# A minibinder for a Sphingomonas phage head morphogenesis domain-containing protein

The binder covered a long surface on its target, a phage head morphogenesis domain-containing protein from Sphingomonas. This surface ran from a proline-bearing loop, along an arginine-bearing helix and a neighboring strand, to a tryptophan near the C-terminus.

Target sequence: MIEEAAAREAVEHLGLLTPEAITTIAQLLQGDMSEPPNALATRYRKEGEQISDADKRVLRIRRNGFLSRQALAEITPAGLSDPLAAHETTLLRATFTVIRHRRVAEGAKLKERLGKCFVGFAHETLNRDCAACNRLDGLVTDAANAAILPPVGCSCPTANYGISPKIDWLADVD

Starting binder, 67 residues: GPFMNGSLSTDERIDALVAEFRRRKRELEAASGDPGPELRELAAEFDQIFEGIVDDPEKRIFRRWRR

In silico complex, binder last:
């Protein structure tokens, strides 16, 4: 349910993949979330009969890269300018939508357990060269007001962002 | 410490951590009339422990990319 809604939003918003991709993306998101979005994109592209080496050369994909015939067929004209990025960017957006949803439920539990000590969710970034990401670094919000990731203006090929609980242990004065 | 016990749920570990923080805080306050620096060090220690308790698969994705 949440995974399908996140996949649909990402596919529709970005316009890089066709609607047929929504089910596959939703299924990938229902699995173990220990894999980063680029690994999920590789699994998506690896499933099925791979395009020929000649086709990979035309699409500027390394010989050892994966792109199945079905995955290629599910890329829109806008996505064909960079086929591997089409899947990676879509899964990145969908993954962070699922994570943000889970943080809402987590925030309610943390507030119950920690009271005033729970300040909110801190935004973290790892790419100091991206101005959009750097503007978010250290921002603290409740989960409902957490930034939409990737942030507007971000062109990073791999997302290195997150929202993590922030605790002020000294706020609980006896 | 006991907060990293794999048989406890995350909620149980957080409750234990909060209880232990309060105990250590009381000890510091009883031992010192101005325990401010010691309390800040305790808070930093407990931030580290808390981070370990809430380390789930989604957070490991971010840690692999922090480097």
């Amino acid at each position: 349910m949440i995974e399908e809604a996140a996949a649909r939003e990402a596919v529709e918003h970005l316009g890089l993949l066709t609607p047929e991709a929504i089910t596959t993306i939703a299924q990938l998101l229902q699995g173990d979330m220990s894999e980063p979005p680029n690994a999920l994109a590789t699994r998506y592209r690896k499933e099925g009969e791979q395009i020929s080496d000649a086709d990979k050369r035309v699409l500027r994909i390394r010989r050892n890269g994966f792109l199945s015939r079905q995955a290629l067929a599910e890329i829109t004209p806008a996505g064909l300018s960079d086929p591997l990025a089409a899947h990676e960017t879509t899964l990145l957006r969908a993954t962070f939508t699922v994570i943000r949803h889970r943080r809402v439920a987590e925030g309610a539990k943390l507030k119950e357990r920690l009271g005033k000590c729970f300040v909110g969710f801190a935004h973290e970034t790892l790419n100091r060269d991206c101005a959009a990401c750097n503007r978010l670094d250290g921002l603290v919000t409740d989960a409902a007001n957490a930034a939409i990731l990737p942030p507007v203006g971000c062109s990073c090929p791999t997302a290195n962002y997150g929202i993590s609980p922030k605790i002020d242990w000294l706020a609980d004065v006896d | 410490g006991p907060f990293m016990n794999g048989s406890l749920s995350t909620d149980e570990r957080i409750d234990a951590l909060v209880a232990e923080f309060r105990r250590r805080k009381r000890e510091l306050e009883a031992a010192s009339g101005d325990p401010g620096p010691e309390l800040r060090e305790l808070a930093a220690e407990f931030d580290q422990i808390f981070e370990g308790i809430v380390d789930d698969p989604e957070k490991r994705i971010f840690r692999r990319w922090r480097r």

Every structure and binding outcome described here was computed rather than measured.

## K25I

Binder Lys25, in helix 1, only grazed target Asp172 and Asp174. With isoleucine, predicted binding was essentially unchanged, and the starting design remained the running best. Ile25 met target Val173, perhaps offsetting a salt bridge lost elsewhere.

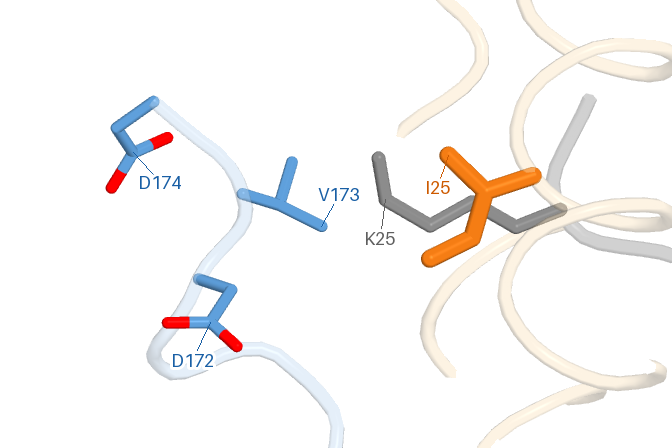
K25I, with the old side chain gray, the new one orange, and target Asp172, Val173 and Asp174 blue. Only one of the repeated predictions is pictured each time, with dashes for its possible hydrogen bonds; the text follows the consensus of the predictions, so the two can differ.

## L17Y

Leu17 in binder helix 1 lay against target Trp169. The tyrosine mutant was predicted to bind more weakly and was dropped. Tyr17 still touched Trp169, but its bulk may have nudged the helix, since binder Asp11 lost its salt bridge to target Arg113.

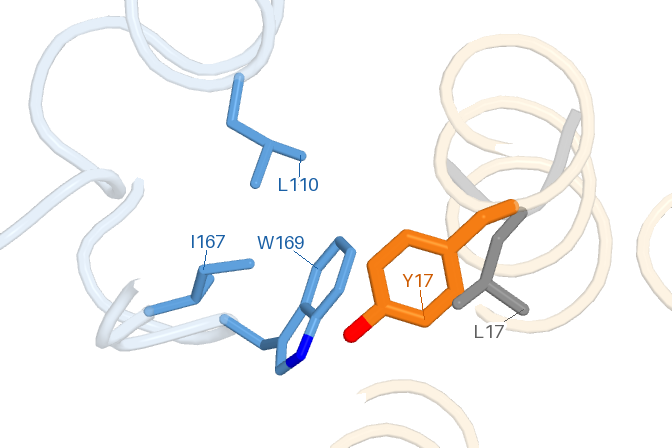
L17Y beside target Leu110, Ile167 and Trp169.

## L39M

Binder Leu39, in helix 2, contacted target Leu170. The calculation disfavored methionine, so leucine stayed. Met39 still reached Leu170, but salt bridges to target Arg113 and Asp172 disappeared, with no obvious local cause.

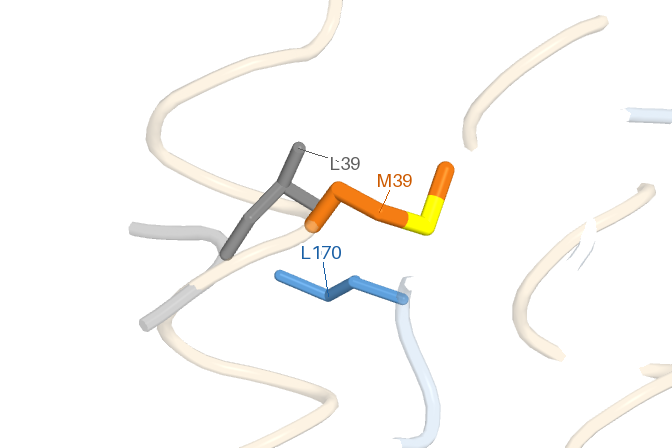
L39M beside target Leu170.

## D15E, F50V and E58F

Binder Asp15 paired with target Arg113, Phe50 filled a hydrophobic patch including target Leu110, Ile167 and Trp169, and Glu58 in helix 3 paired with target Arg103. Predicted binding improved, making this mutant the running best.

In a shifted pose, Glu15 kept the salt bridge and Val50 touched just Ile167 and Trp169. Phe58 settled against target Pro36, Pro37, Phe96 and Ala159, a nonpolar surface plausibly suited to an aromatic ring. This mutant alone could not apportion the credit.

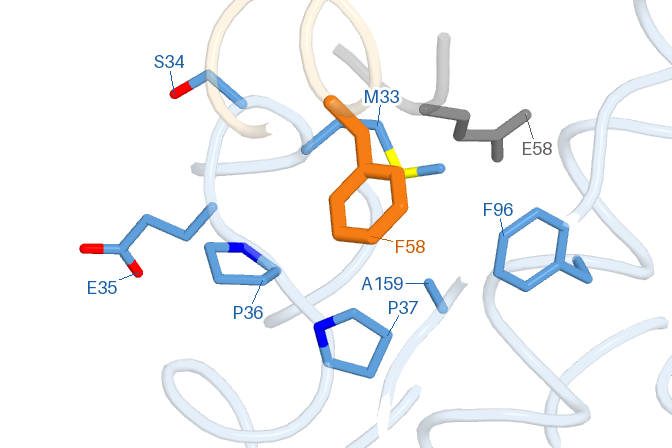
E58F among target residues including Pro36, Pro37, Phe96 and Ala159.

## R64G

Arg64 in binder helix 3 had no lasting target contact. Glycine left predicted binding about the same and was not kept. It also lacked a partner, suggesting that the position mattered little, although binder Trp65 gained contacts around target Tyr161.

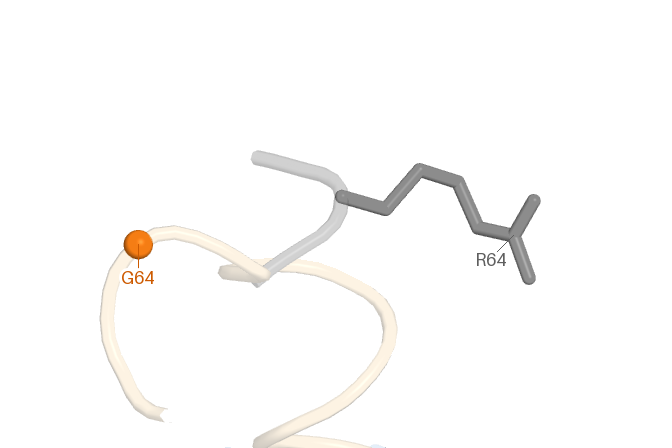
R64G, with no target residue close enough to draw.

## V50F

This mutation restored phenylalanine in binder helix 2, where Val50 touched target Ile167 and Trp169. Predicted binding was reduced, so valine stayed. Phe50 added target Leu110, but the pose moved and hydrogen bonds to target Arg103 and Arg113 were lost. The smaller valine probably let this binder seat better.

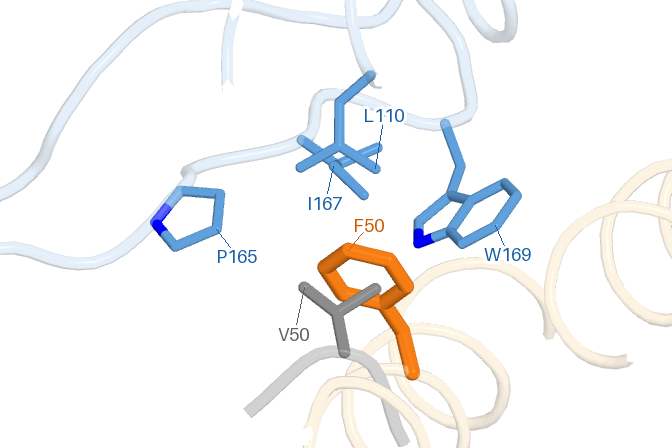
V50F with target Leu110, Pro165, Ile167 and Trp169.

## E51Q

Binder Glu51, in helix 2, had no regular partner on the target. Glutamine made little difference to predicted binding and was not retained. It merely brushed target Ser164 and Pro165, consistent with a peripheral role.

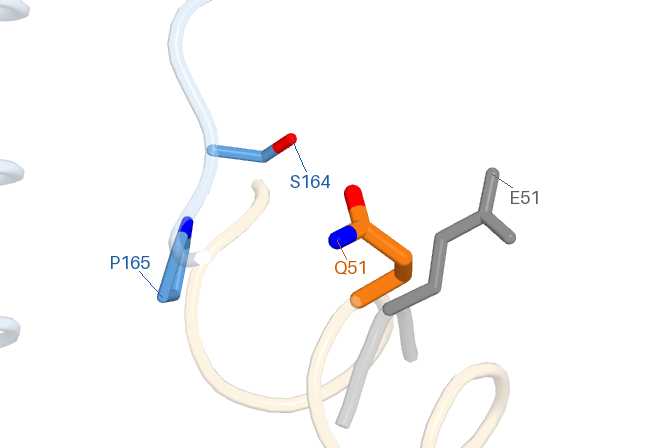
E51Q near target Ser164 and Pro165.

## V54L, P57D and F58E

In the binder loop, Val54 made a backbone hydrogen bond to target Arg103 and Pro57 touched target Ser34, while nearby Phe58 covered the patch around target Pro36. The mutant was disfavored by the calculation and discarded.

The pose shifted, Leu54 lost the hydrogen bond, Asp57 approached target Glu106, and Glu58 left the patch to pair with Arg103. Both charge repulsion and lost nonpolar contact may have contributed.

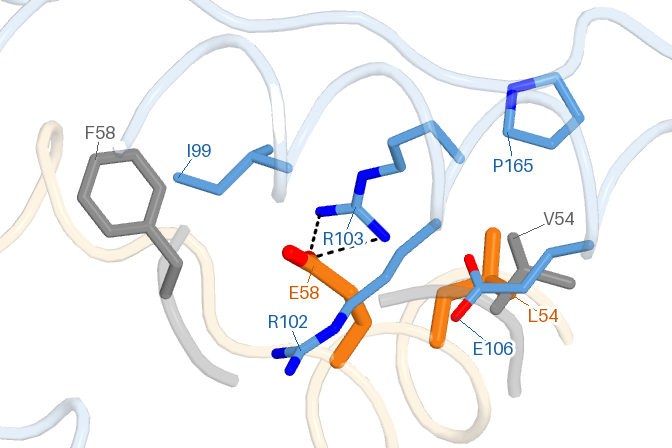
F58E and V54L with target Ile99, Arg102, Arg103, Glu106 and Pro165.

## F21R, D47L and I61V

Binder Phe21 rested against target Trp169, Asp47 hydrogen-bonded to that tryptophan, and Ile61 touched target Ser34. Predicted binding was greatly reduced, and the mutations were dropped. The binder could not be placed reliably, leaving its contacts unknown. Adding charge beside Trp169 while removing its hydrogen-bond partner was a plausible cause.

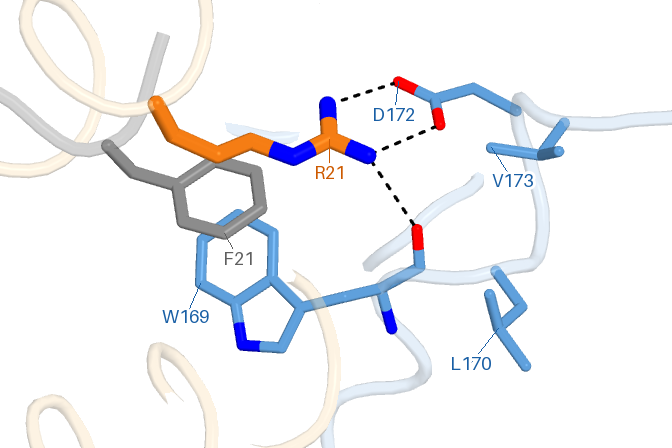
F21R with target Trp169, Leu170, Asp172 and Val173.

## I61Y

Ile61 in binder helix 3 contacted target Ser34. The tyrosine mutant was predicted to bind about as tightly, so the running best stood. Tyr61 reached target Pro36, Pro37 and Phe96, perhaps adding little because binder Phe58 already used that patch.

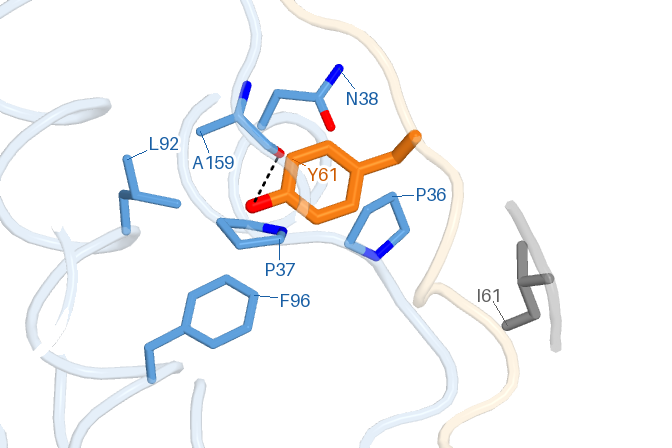
I61Y near target residues including Pro36, Pro37 and Phe96.

## I14V, E15Q and F21I

Along binder helix 1, Ile14 touched target Leu110, Glu15 paired with target Arg113, and Phe21 met target Trp169. This mutant was predicted to bind far more weakly and was set aside. All three positions kept their partners in a shifted pose, but neutral Gln15 could not form the salt bridge. That loss and the smaller hydrophobic side chains may together have loosened the helix's fit.

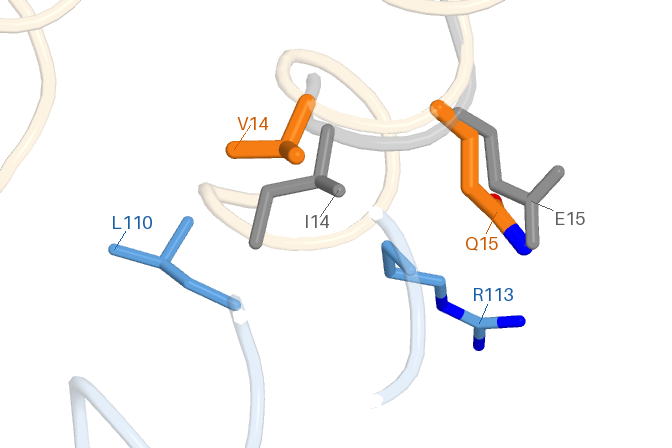
I14V and E15Q with target Leu110 and Arg113.

## L39R, A43M and D47L

In binder helix 2, Leu39 touched target Leu170, while Ala43 and Asp47 engaged target Trp169. The calculation strongly disfavored the combination, which was not kept. No dependable pose emerged to explain why. Both mutants carrying D47L fared this way, implicating the Asp47 hydrogen bond without isolating it.

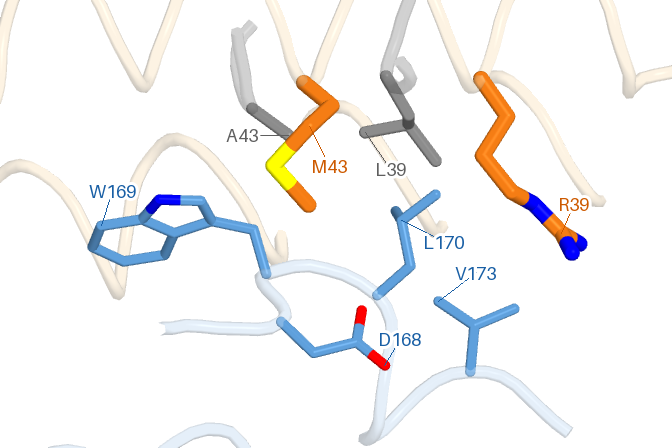
A43M and L39R with target Asp168, Trp169, Leu170 and Val173.

## V18I

Binder Val18, in helix 1, sat against target Arg113 and Leu114. Isoleucine reduced predicted binding and was rejected. It kept both contacts, but binder Arg22 lost its hydrogen bond to the Arg113 backbone, suggesting little room for an extra carbon.

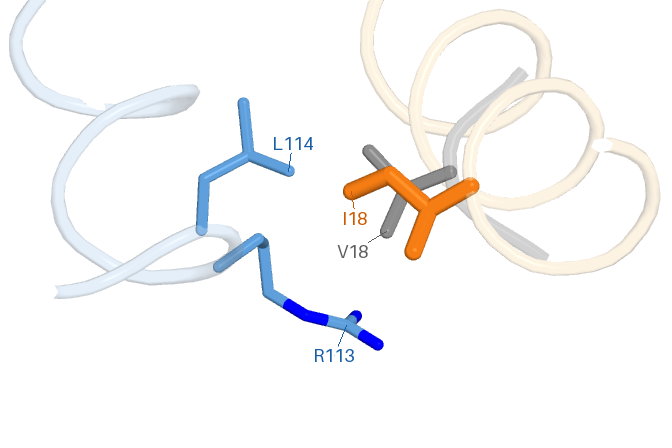
V18I against target Arg113 and Leu114.

## F21M, D56T and F58Y

Binder Phe21 touched target Trp169, Asp56 touched target Ile99, and Phe58 occupied the patch around target Pro36. Predicted binding was roughly unchanged, and none of the mutations was carried forward.

In the altered pose, Met21 retained Trp169, Thr56 disengaged, and Tyr58 moved to target Ile99 and Arg103, hydrogen-bonding to Glu106 on the same helix. New salt bridges from binder Lys25 and Asp55 may have helped balance the losses.

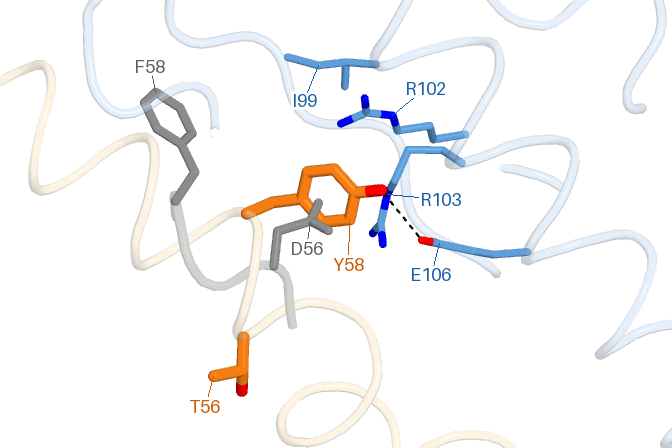
F58Y and D56T with target Ile99, Arg102, Arg103 and Glu106.

## V18T

Threonine, similar in shape but polar, replaced binder Val18 against target Arg113 and Leu114. Predicted binding fell sharply, so valine remained. Thr18 scarcely reached either residue, probably because a hydroxyl suited this nonpolar contact poorly.

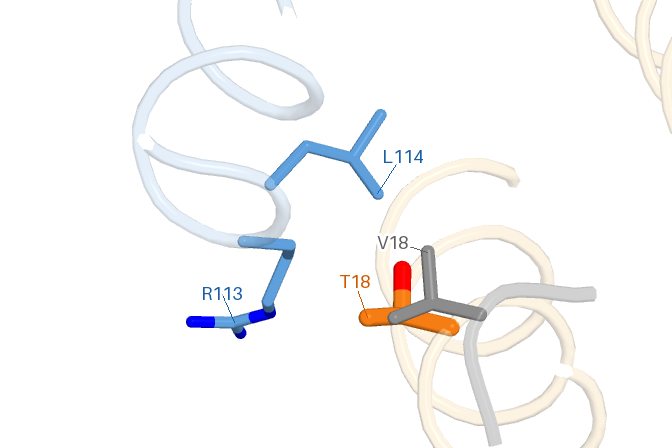
V18T beside target Arg113 and Leu114.

## F62M

Phe62 in binder helix 3 leaned on target Leu126. Methionine was neither favored nor disfavored by the calculation and was not adopted. It additionally reached target Glu124, Asn160, Tyr161 and Gly162, though its flexibility may have offset the wider contact.

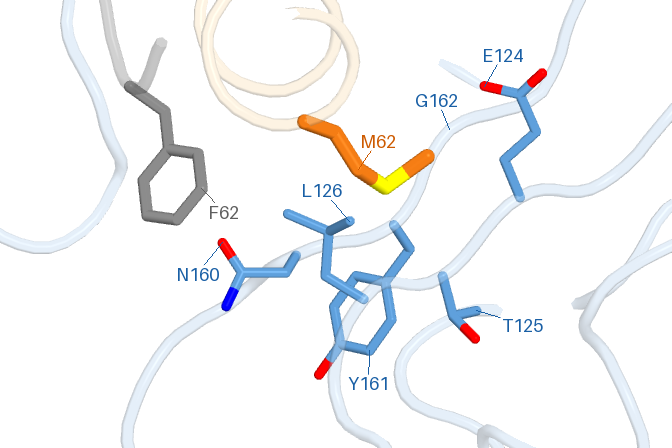
F62M with target residues including Glu124, Leu126, Asn160 and Tyr161.

## A43M

Binder Ala43, in helix 2, touched target Trp169. With methionine introduced alone, the mutant was predicted to bind more tightly and became the running best.

Met43 spanned target Trp169 and Leu170, taking over the latter from binder Leu39, while binder Asp11 switched its salt bridge from target Lys109 to Arg113. The longer side chain probably covered the hydrophobic loop better. The earlier loss with A43M therefore likely depended on the accompanying L39R or D47L.

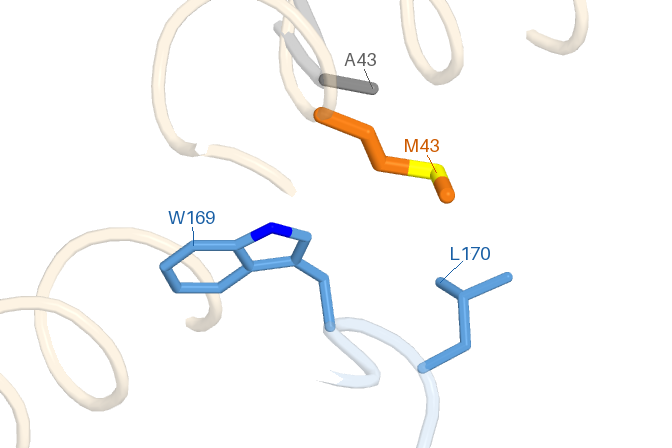
A43M with target Trp169 and Leu170.

## E29V, F46H and R63P

Binder Phe46, in helix 2, contacted target Trp169, whereas Glu29 and Arg63 had no persistent target partners. The mutant was heavily disfavored by the calculation and dropped. The pose shifted, with His46 still on Trp169 and the other two still unengaged. A more polar ring beside the tryptophan, or proline disrupting helix 3, could have been responsible.

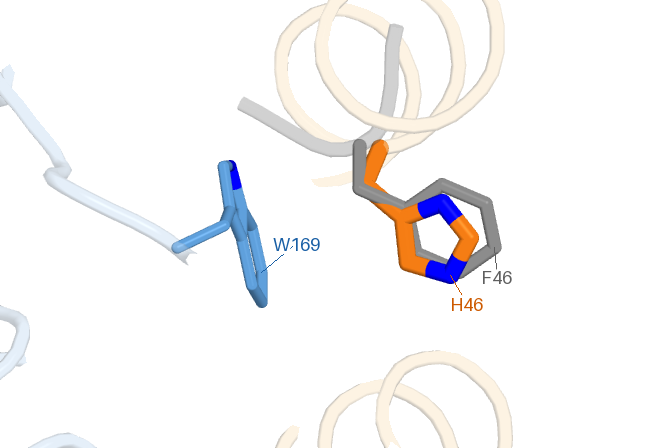
F46H beside target Trp169.

## The final design

The overall best carried D15E, A43M, F50V and E58F. It was predicted to bind more tightly than the starting design, with a confidently modelled interface.

Final sequence: GPFMNGSLSTDERIEALVAEFRRRKRELEAASGDPGPELRELMAEFDQIVEGIVDDPFKRIFRRWRR

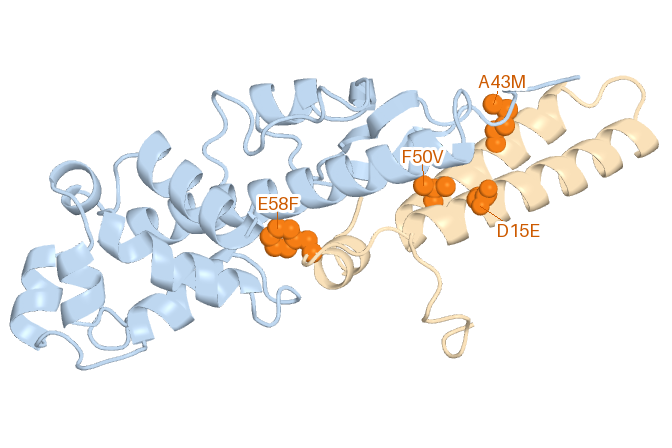
The final complex, with the target pale blue, the binder pale orange and side chains differing from the start as orange spheres.

## What the predictions favored

The predictions favored a hydrophobic enclosure for target Trp169 and Leu170, built from binder Leu17, Phe21, Met43, Phe46 and Val50, with Asp47 supplying a hydrogen bond. Size preferences were local: methionine was preferred to alanine at position 43, but valine to phenylalanine at 50.

Against the target helix, the favored design placed small, nonpolar Val18 on target Leu114 and acidic Asp11, Glu12 and Glu15 around target Arg113. At the other end, binder Phe58 covered target Pro36, Pro37 and Phe96, although its contribution was never isolated. Binder positions 25, 51, 61, 62 and 64 each tolerated a single substitution.

The calculation disfavored a larger or polar residue at binder position 18, tyrosine at 17 and methionine at 39. On the less certain evidence of combined mutations, it also argued against removing Asp47, neutralizing Glu15, or replacing the hydrophobic residues around target Trp169 and Leu170 with charged or polar ones.